Client: The target is a DUF2240 family protein from Halobacteria: MSDAFDPDELAGVIDLFGALTPTELESALGELAFKRGESVDPDAVTAAVDDAVASYAVVRYRDGDRTLLAPGPAAFPTLPPNAEDLPHILDVPDREIDHNAGVTAVADRLGADAATAIDAGDTAAIRRLLDVTYDVEVWSDAAAVDDIRDRLDTALAGE

The starting minibinder is: MSYSEYQLELMRQQMEKIGTEEEKEEFEELFIEKKEQGVPLSEIVKILKERVVEIKKEKHKEEKQ

The two are predicted to dock like this:
Amino acid sequence: MSDAFDPDELAGVIDLFGALTPTELESALGELAFKRGESVDPDAVTAAVDDAVASYAVVRYRDGDRTLLAPGPAAFPTLPPNAEDLPHILDVPDREIDHNAGVTAVADRLGADAATAIDAGDTAAIRRLLDVTYDVEVWSDAAAVDDIRDRLDTALAGE
Amino acid sequence: MSYSEYQLELMRQQMEKIGTEEEKEEFEELFIEKKEQGVPLSEIVKILKERVVEIKKEKHKEEKQ
């Protein structure tokens, strides 16, 4: 996409395994780039992951001492070309997503992003975050977003 | 279970909780229609999610009034 990969493709690659560490995702993207005669820039992967997390397409959560990435509430996972071969190439186990940890991570980020957007009077961000509250509700039954949505709605009405 | 299969099942459960009989029928008819057209499951989930979000927004608006 604009840089290394679009967020839905990152989510698609991650979904092949359920969840990946950032290092495992970088390895996966490196394999796909190699098939195109290219190499992957680790800083570009880090930036793409950060952008995907910020847009709620990927969720980053702790699993013991490591960080895992999983598809987020705004994701529509899409497989890039040849990605279906990755489970045969990478020595990465299939993982079961810790949905509770994912929900907690998303709720914490959403609360922080909402506070920032409200404090800044950033109407565009407020509208985006309102849409995210509905994405989160569909994504998980643990709908702890009512208070965040109310704050966003109130802020939008005052603007 | 894949992410798309998981999301579809979760949306079905949510529609049972919040959907009218007409909305639940619409949801399943849309799923069947797209499946018969050969649309990949991930894209069907996207279409259905957009509809579920619309329904949730409508019900949230009604609650505030």

Consultant: Every structure and binding effect discussed here is computed, not measured.

Client: In helix 3, binder K57 forms a salt bridge with target D131 and packs against target Y134. What does K57→I do?

Consultant: It ranks worse than the starting design. Isoleucine keeps the Y134 contact but cannot pair with D131, so the charge probably matters.

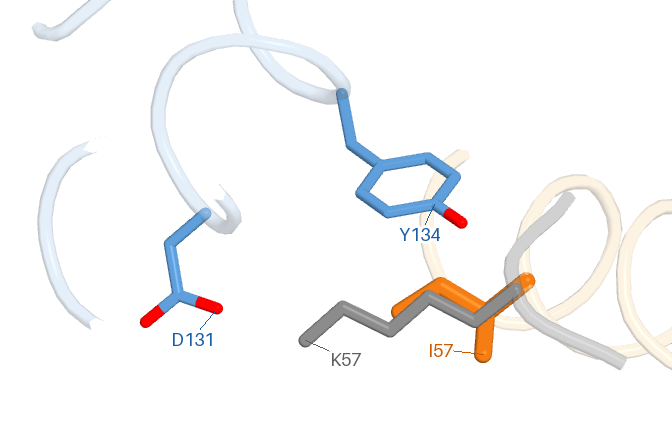
K57→I beside target D131 and Y134, with the old side chain gray, the new one orange and target residues blue. The close-ups each come from a single predicted structure, whose polar contacts are dashed; the text follows the consensus of the predictions, so the two can differ.

Client: And Y3→L + K56→S? Binder Y3, in helix 1, rests against target P71, P77 and W139 and hydrogen-bonds to D15 and G72. Binder K56, in helix 3, lies along target Y134, E137 and V138.

Consultant: That is a much poorer predicted binder. Leucine keeps only the prolines, while serine touches Y134 and hydrogen-bonds to E137 but misses V138. Helix 1 also loses backbone hydrogen bonds to target W139 and V138. Either replacement could be responsible.

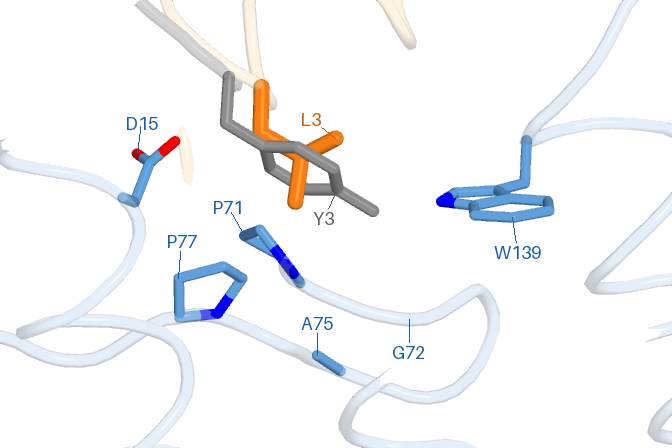
Y3→L with target D15, P71, G72, P77 and W139.

Client: What about Y3→L + L10→E? Binder L10, also in helix 1, contacts target W139 and S140.

Consultant: The pair is predicted to be tolerated, with no gain to keep. L3 touches target D15 and P71, and E10 hydrogen-bonds to the target backbone at D141, possibly offsetting the lost tyrosine contacts.

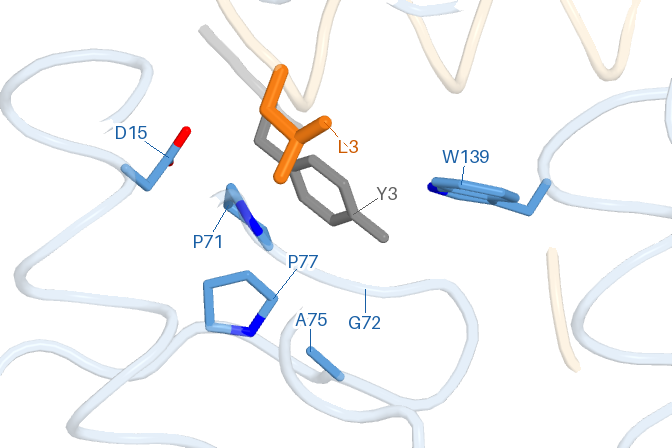
Y3→L near target D15, P71, P77 and W139.

Client: How does L10→Y + K56→A fare, changing the residues against target W139 and S140 and along Y134, E137 and V138?

Consultant: It is far inferior by the score. Tyrosine spreads across target V138 to D141, adding backbone hydrogen bonds, but alanine retains only Y134, and binder Q7 and Q14 lose bonds to the target backbone. Both variants that shorten K56 fare badly, though neither isolates it.

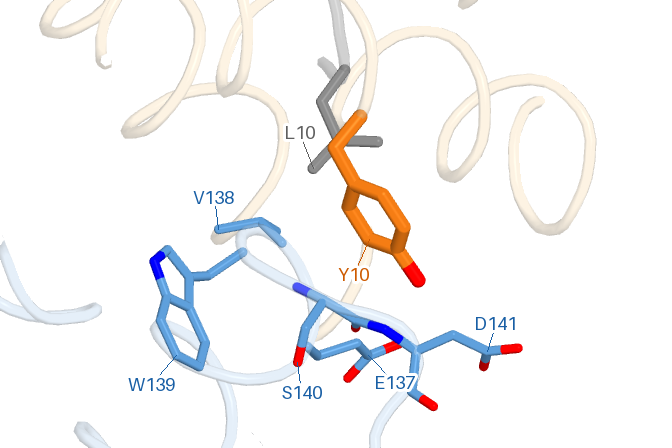
L10→Y beside the target stretch from E137 to D141.

Client: Binder I32, in helix 2, has no lasting contact with the target. What happens with I32→A?

Consultant: It is predicted to be advantageous and becomes the current lead. Alanine makes no lasting contact either, and binder H60 leaves target Y134. The contacts don't explain the gain, though alanine's preference for helices might contribute.

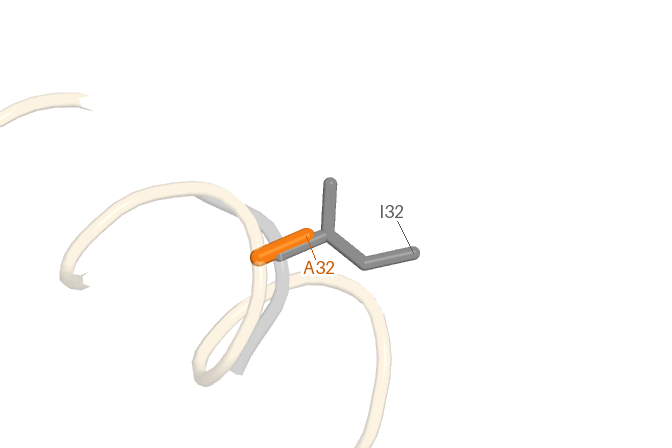
I32→A, with no target residue close enough to draw.

Client: Next is V52→F + K56→W. Binder V52 touches target V138, as K56 does a helical turn away.

Consultant: This ranks far worse, and the binder's placement becomes too uncertain to describe contacts. Two large rings may overcrowd this face.

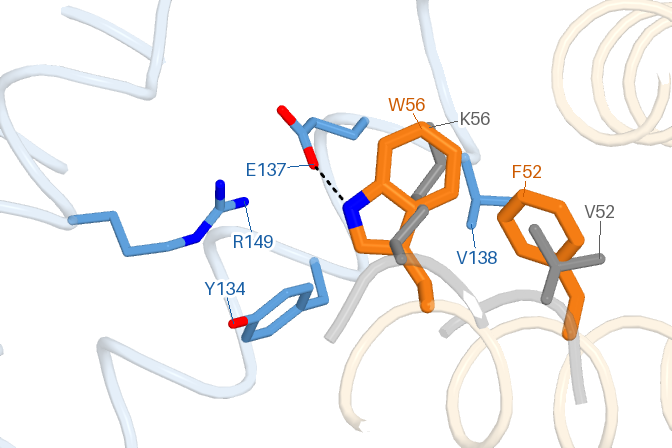
V52→F + K56→W with target Y134, E137, V138 and R149.

Client: Binder S2, in the loop before helix 1, only grazes target D15. How about S2→R?

Consultant: It ranks about level, so the current lead stays. Arginine touches target G18, pairs with D94 and hydrogen-bonds to the R95 backbone. Contacts from a flexible end may be worth little.

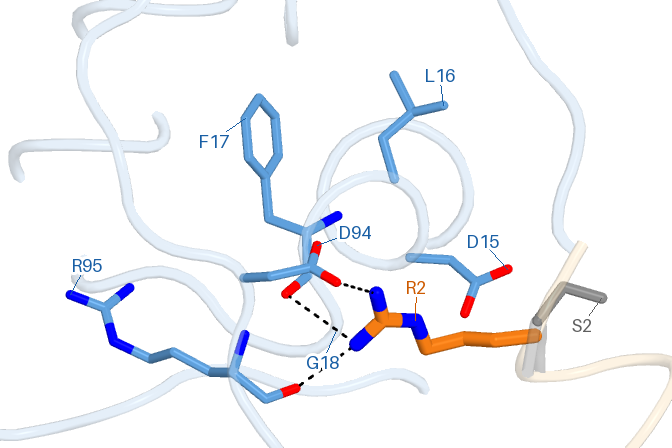
S2→R near target D15, G18, D94 and R95.

Client: And K46→R + H60→T, both in helix 3? Binder K46 lies against target F76, and H60 now against target R149.

Consultant: The combination is predicted to destabilize the complex. Arginine preserves the F76 contact, whereas threonine scarcely reaches Y134 or R149. Losing the ring at position 60 is the likelier cause, though it isn't isolated.

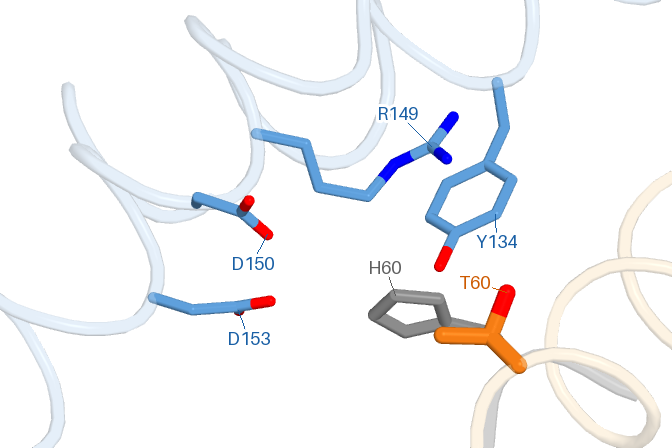
H60→T with target Y134, R149, D150 and D153.

Client: What of S2→I + L10→W? In the current lead, binder S2 skims target D15, and L10 contacts target S140 and D141.

Consultant: That is predicted to be severely damaging. The binder shifts, neither new residue holds a contact, and binder Q7 and Q14 lose their bonds to the target's W139 and V138 backbone. Tryptophan may be too bulky here, but its effect can't be separated from isoleucine's.

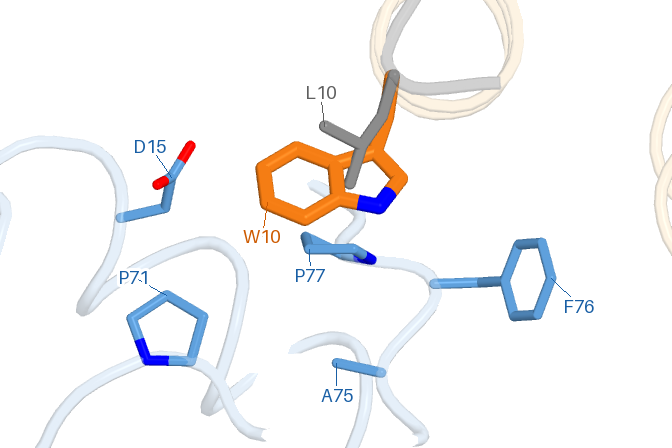
L10→W, with the old binder laid onto the new pose, and target D15, P71, A75, F76 and P77.

Client: Consider Q14→F + K17→N in helix 1. Binder Q14 hydrogen-bonds to target D141 and the backbone of E137 and V138, while K17 forms a salt bridge with D141.

Consultant: The result is a far poorer predicted binder. Phenylalanine touches E137 and V138 but cannot replace those hydrogen bonds, and asparagine makes no steady contact. Binder K49 also loses its salt bridge to target D135. Stripping so many polar interactions is the probable cost.

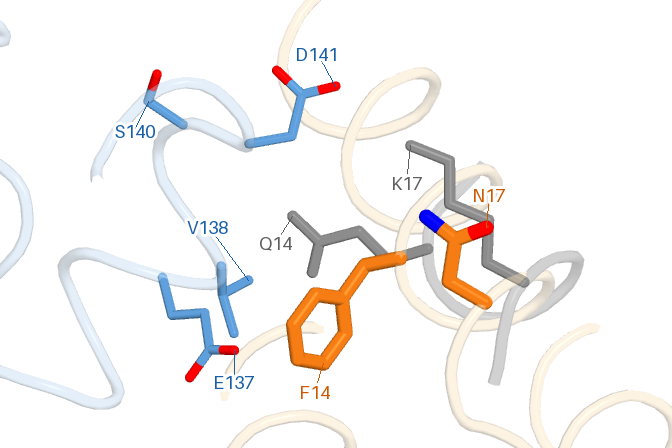
Q14→F + K17→N beside target E137, V138, S140 and D141.

Client: What about Q7→M + K46→R? Binder Q7, in helix 1, touches target W139 and hydrogen-bonds to its backbone. K46 rests on target F76.

Consultant: This variant is superior by the score and becomes the current lead. Methionine covers both V138 and W139, binder Y6 takes over bonding to the W139 backbone, and arginine stays on F76. A flexible nonpolar chain plausibly suits that hydrophobic patch, though the credit belongs to the pair.

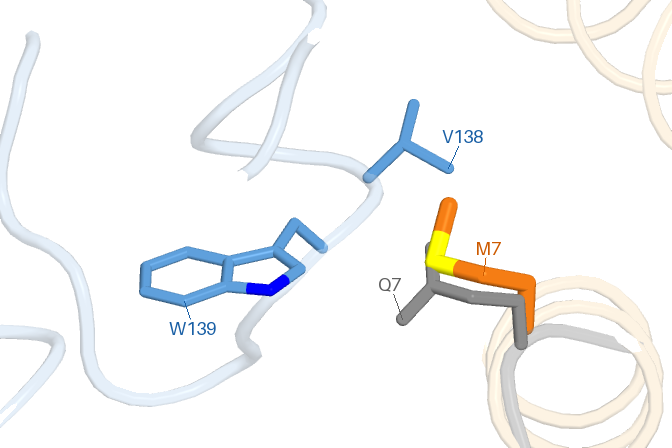
Q7→M against target V138 and W139.

Client: Binder R46 now lies on target F76. What follows from R46→E?

Consultant: It is predicted to be tolerated and isn't carried forward. Glutamate hardly meets F76, and binder K49 slips off that ring too, so neither these contacts nor a positive charge here seems essential.

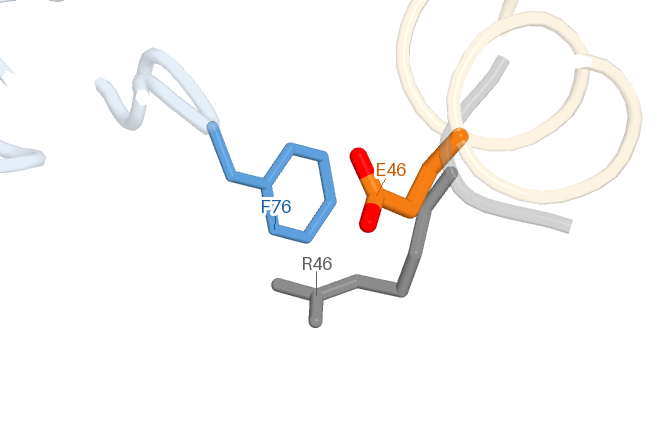
R46→E beside target F76.

Client: And S42→V + H60→F? In helix 3, binder S42 just brushes target P77, and H60 contacts target R149.

Consultant: Together they are predicted to stabilize the complex, and both enter the current lead. Valine settles against target F76 and P77, while phenylalanine spans R149 and D153. Added nonpolar contact at both ends of the helix probably helps, in unknown shares.

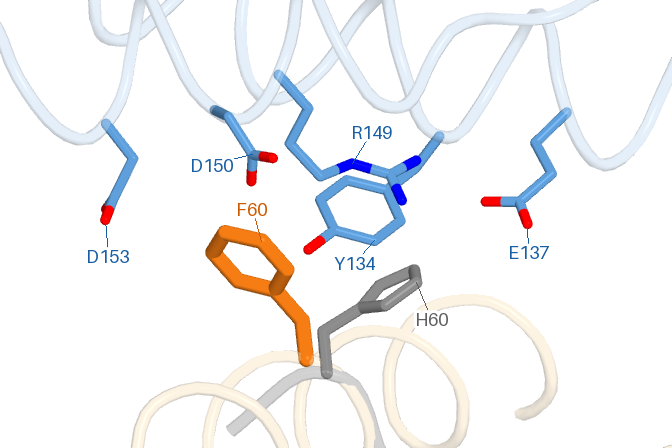
H60→F with target Y134, R149, D150 and D153.

Client: Binder L10 currently touches target W139 and S140. How does L10→T compare?

Consultant: It comes out about even by the score, leaving the current lead in place. Threonine only skims V138 and W139, and binder Y6 gains a hydrogen bond to target H99. Leucine's packing appears dispensable.

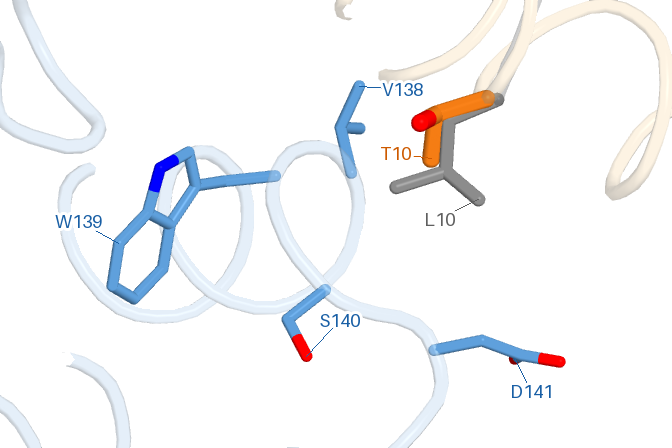
L10→T near target V138, W139, S140 and D141.

Client: What does Y3→L do alone? Binder Y3 now nestles among target P71, A75, P77 and W139, still bonding to D15 and G72.

Consultant: It is predicted to be damaging. Leucine contacts target P71, I97 and W139 but loses both hydrogen bonds, and binder Y6 and Q14 each lose one to the target backbone. The ring may help seat helix 1, although leucine was tolerated alongside E10 in an earlier design.

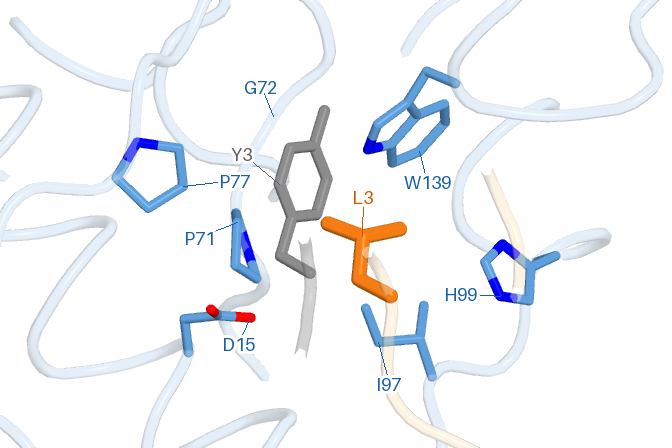
Y3→L among target D15, P71, G72, P77, I97 and W139.

Client: And Y3→H + K17→N, changing that same tyrosine and the lysine paired with target D141?

Consultant: Predicted binding is essentially unchanged, and neither is kept. Histidine retains both target prolines and the bond from its own backbone to D15, so a smaller ring seems adequate. The D141 salt bridge goes without evident cost, which points to Q14→F as the likelier problem in the earlier pair.

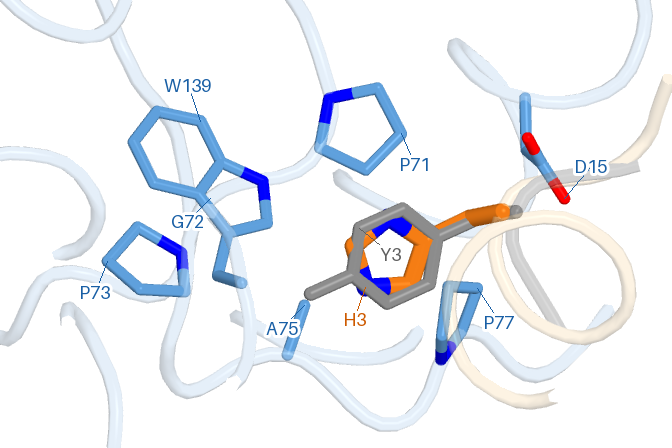
Y3→H with target D15, P71, G72, P77 and W139.

Client: How about M7→F + F60→Y? Binder M7 covers target V138 and W139, and F60 lies against target R149 and D153.

Consultant: That variant is inferior by the score. Both residues keep those partners, and tyrosine adds a hydrogen bond to target D150. However, binder Y6 loses its bond to W139 and M11 leaves V138, so a rigid ring at position 7 may displace its neighbours.

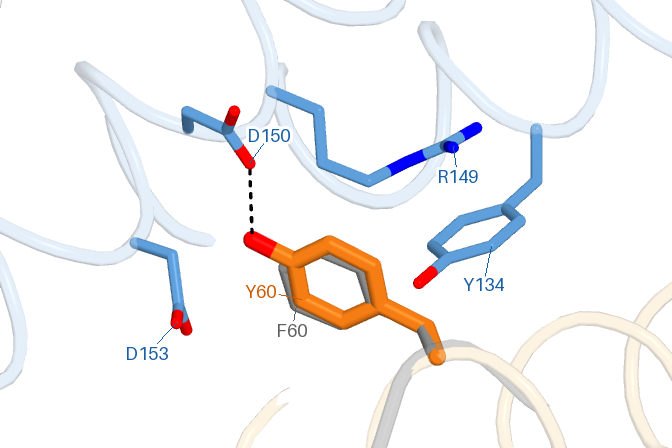
F60→Y beside target R149, D150 and D153.

Client: Returning to binder R46 on target F76, what does R46→G do?

Consultant: It is predicted to destabilize the complex greatly. Glycine scarcely contacts F76, and binder K49 loses packing against F76 and D135. Glutamate gave up the F76 contacts harmlessly, so glycine's tendency to weaken helices is the more plausible explanation.

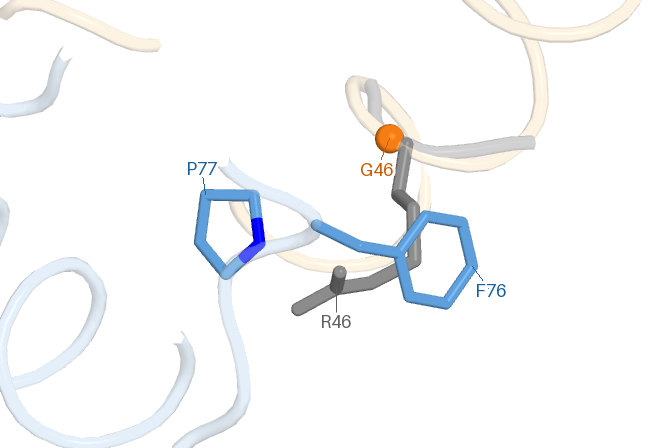
R46→G, with the old binder laid onto the new pose, near target F76 and P77.

Client: And F60→Y by itself, where the binder meets target R149 and D153?

Consultant: It ranks about the same, so phenylalanine stays. Tyrosine keeps both contacts and bonds to target D150 for no apparent benefit. That implicates M7→F in the earlier paired loss.

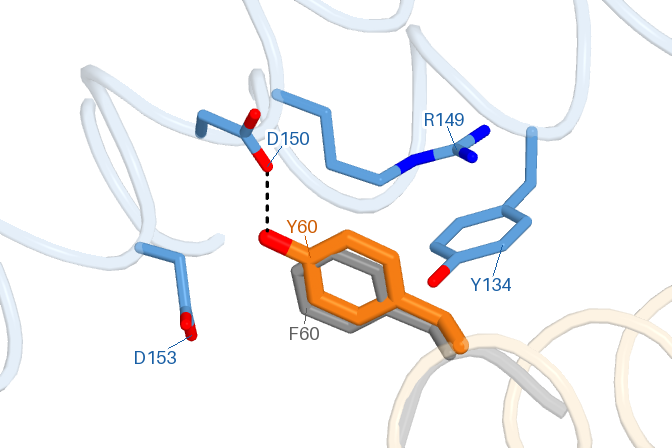
F60→Y with target Y134, R149, D150 and D153.

Client: Which design is best overall?

Consultant: The one carrying Q7→M + I32→A + S42→V + K46→R + H60→F. It ranks far better than the start, with a confidently predicted interface.

Its sequence is: MSYSEYMLELMRQQMEKIGTEEEKEEFEELFAEKKEQGVPLVEIVRILKERVVEIKKEKFKEEKQ

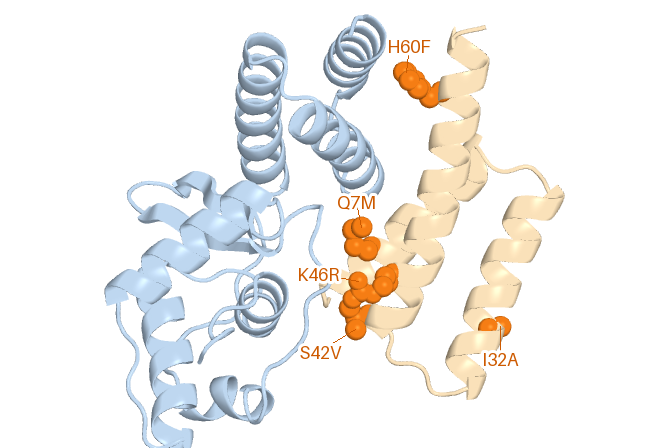
The final complex, with the target pale blue, the binder pale orange and side chains that differ from the start as orange spheres.

Client: What does this target want from a binder?

Consultant: The predictions favor two helices meeting the target around Y134 to W139. On binder helix 1, they favor a ring at position 3 against the target's prolines, flexible methionine at 7 on V138 and W139, and glutamine at 14 for hydrogen bonds to the target backbone.

On binder helix 3, they favor a small nonpolar residue at 42 by target F76 and P77, lysines at 49, 56 and 57 facing target D135, E137 and D131, and an aromatic ring at 60 against R149. Evidence for 14, 42 and 56 comes only from paired replacements, and for 49 only from contacts. Away from the interface, alanine is favored at 32.

Binder positions 2, 10, 17 and 46 allow some variation. The predictions argue against glycine at 46, losing the charge at 57 and phenylalanine at 7. Less certainly, they disfavor shortening K56 or putting bulky rings at 10, 14, 52 or 56.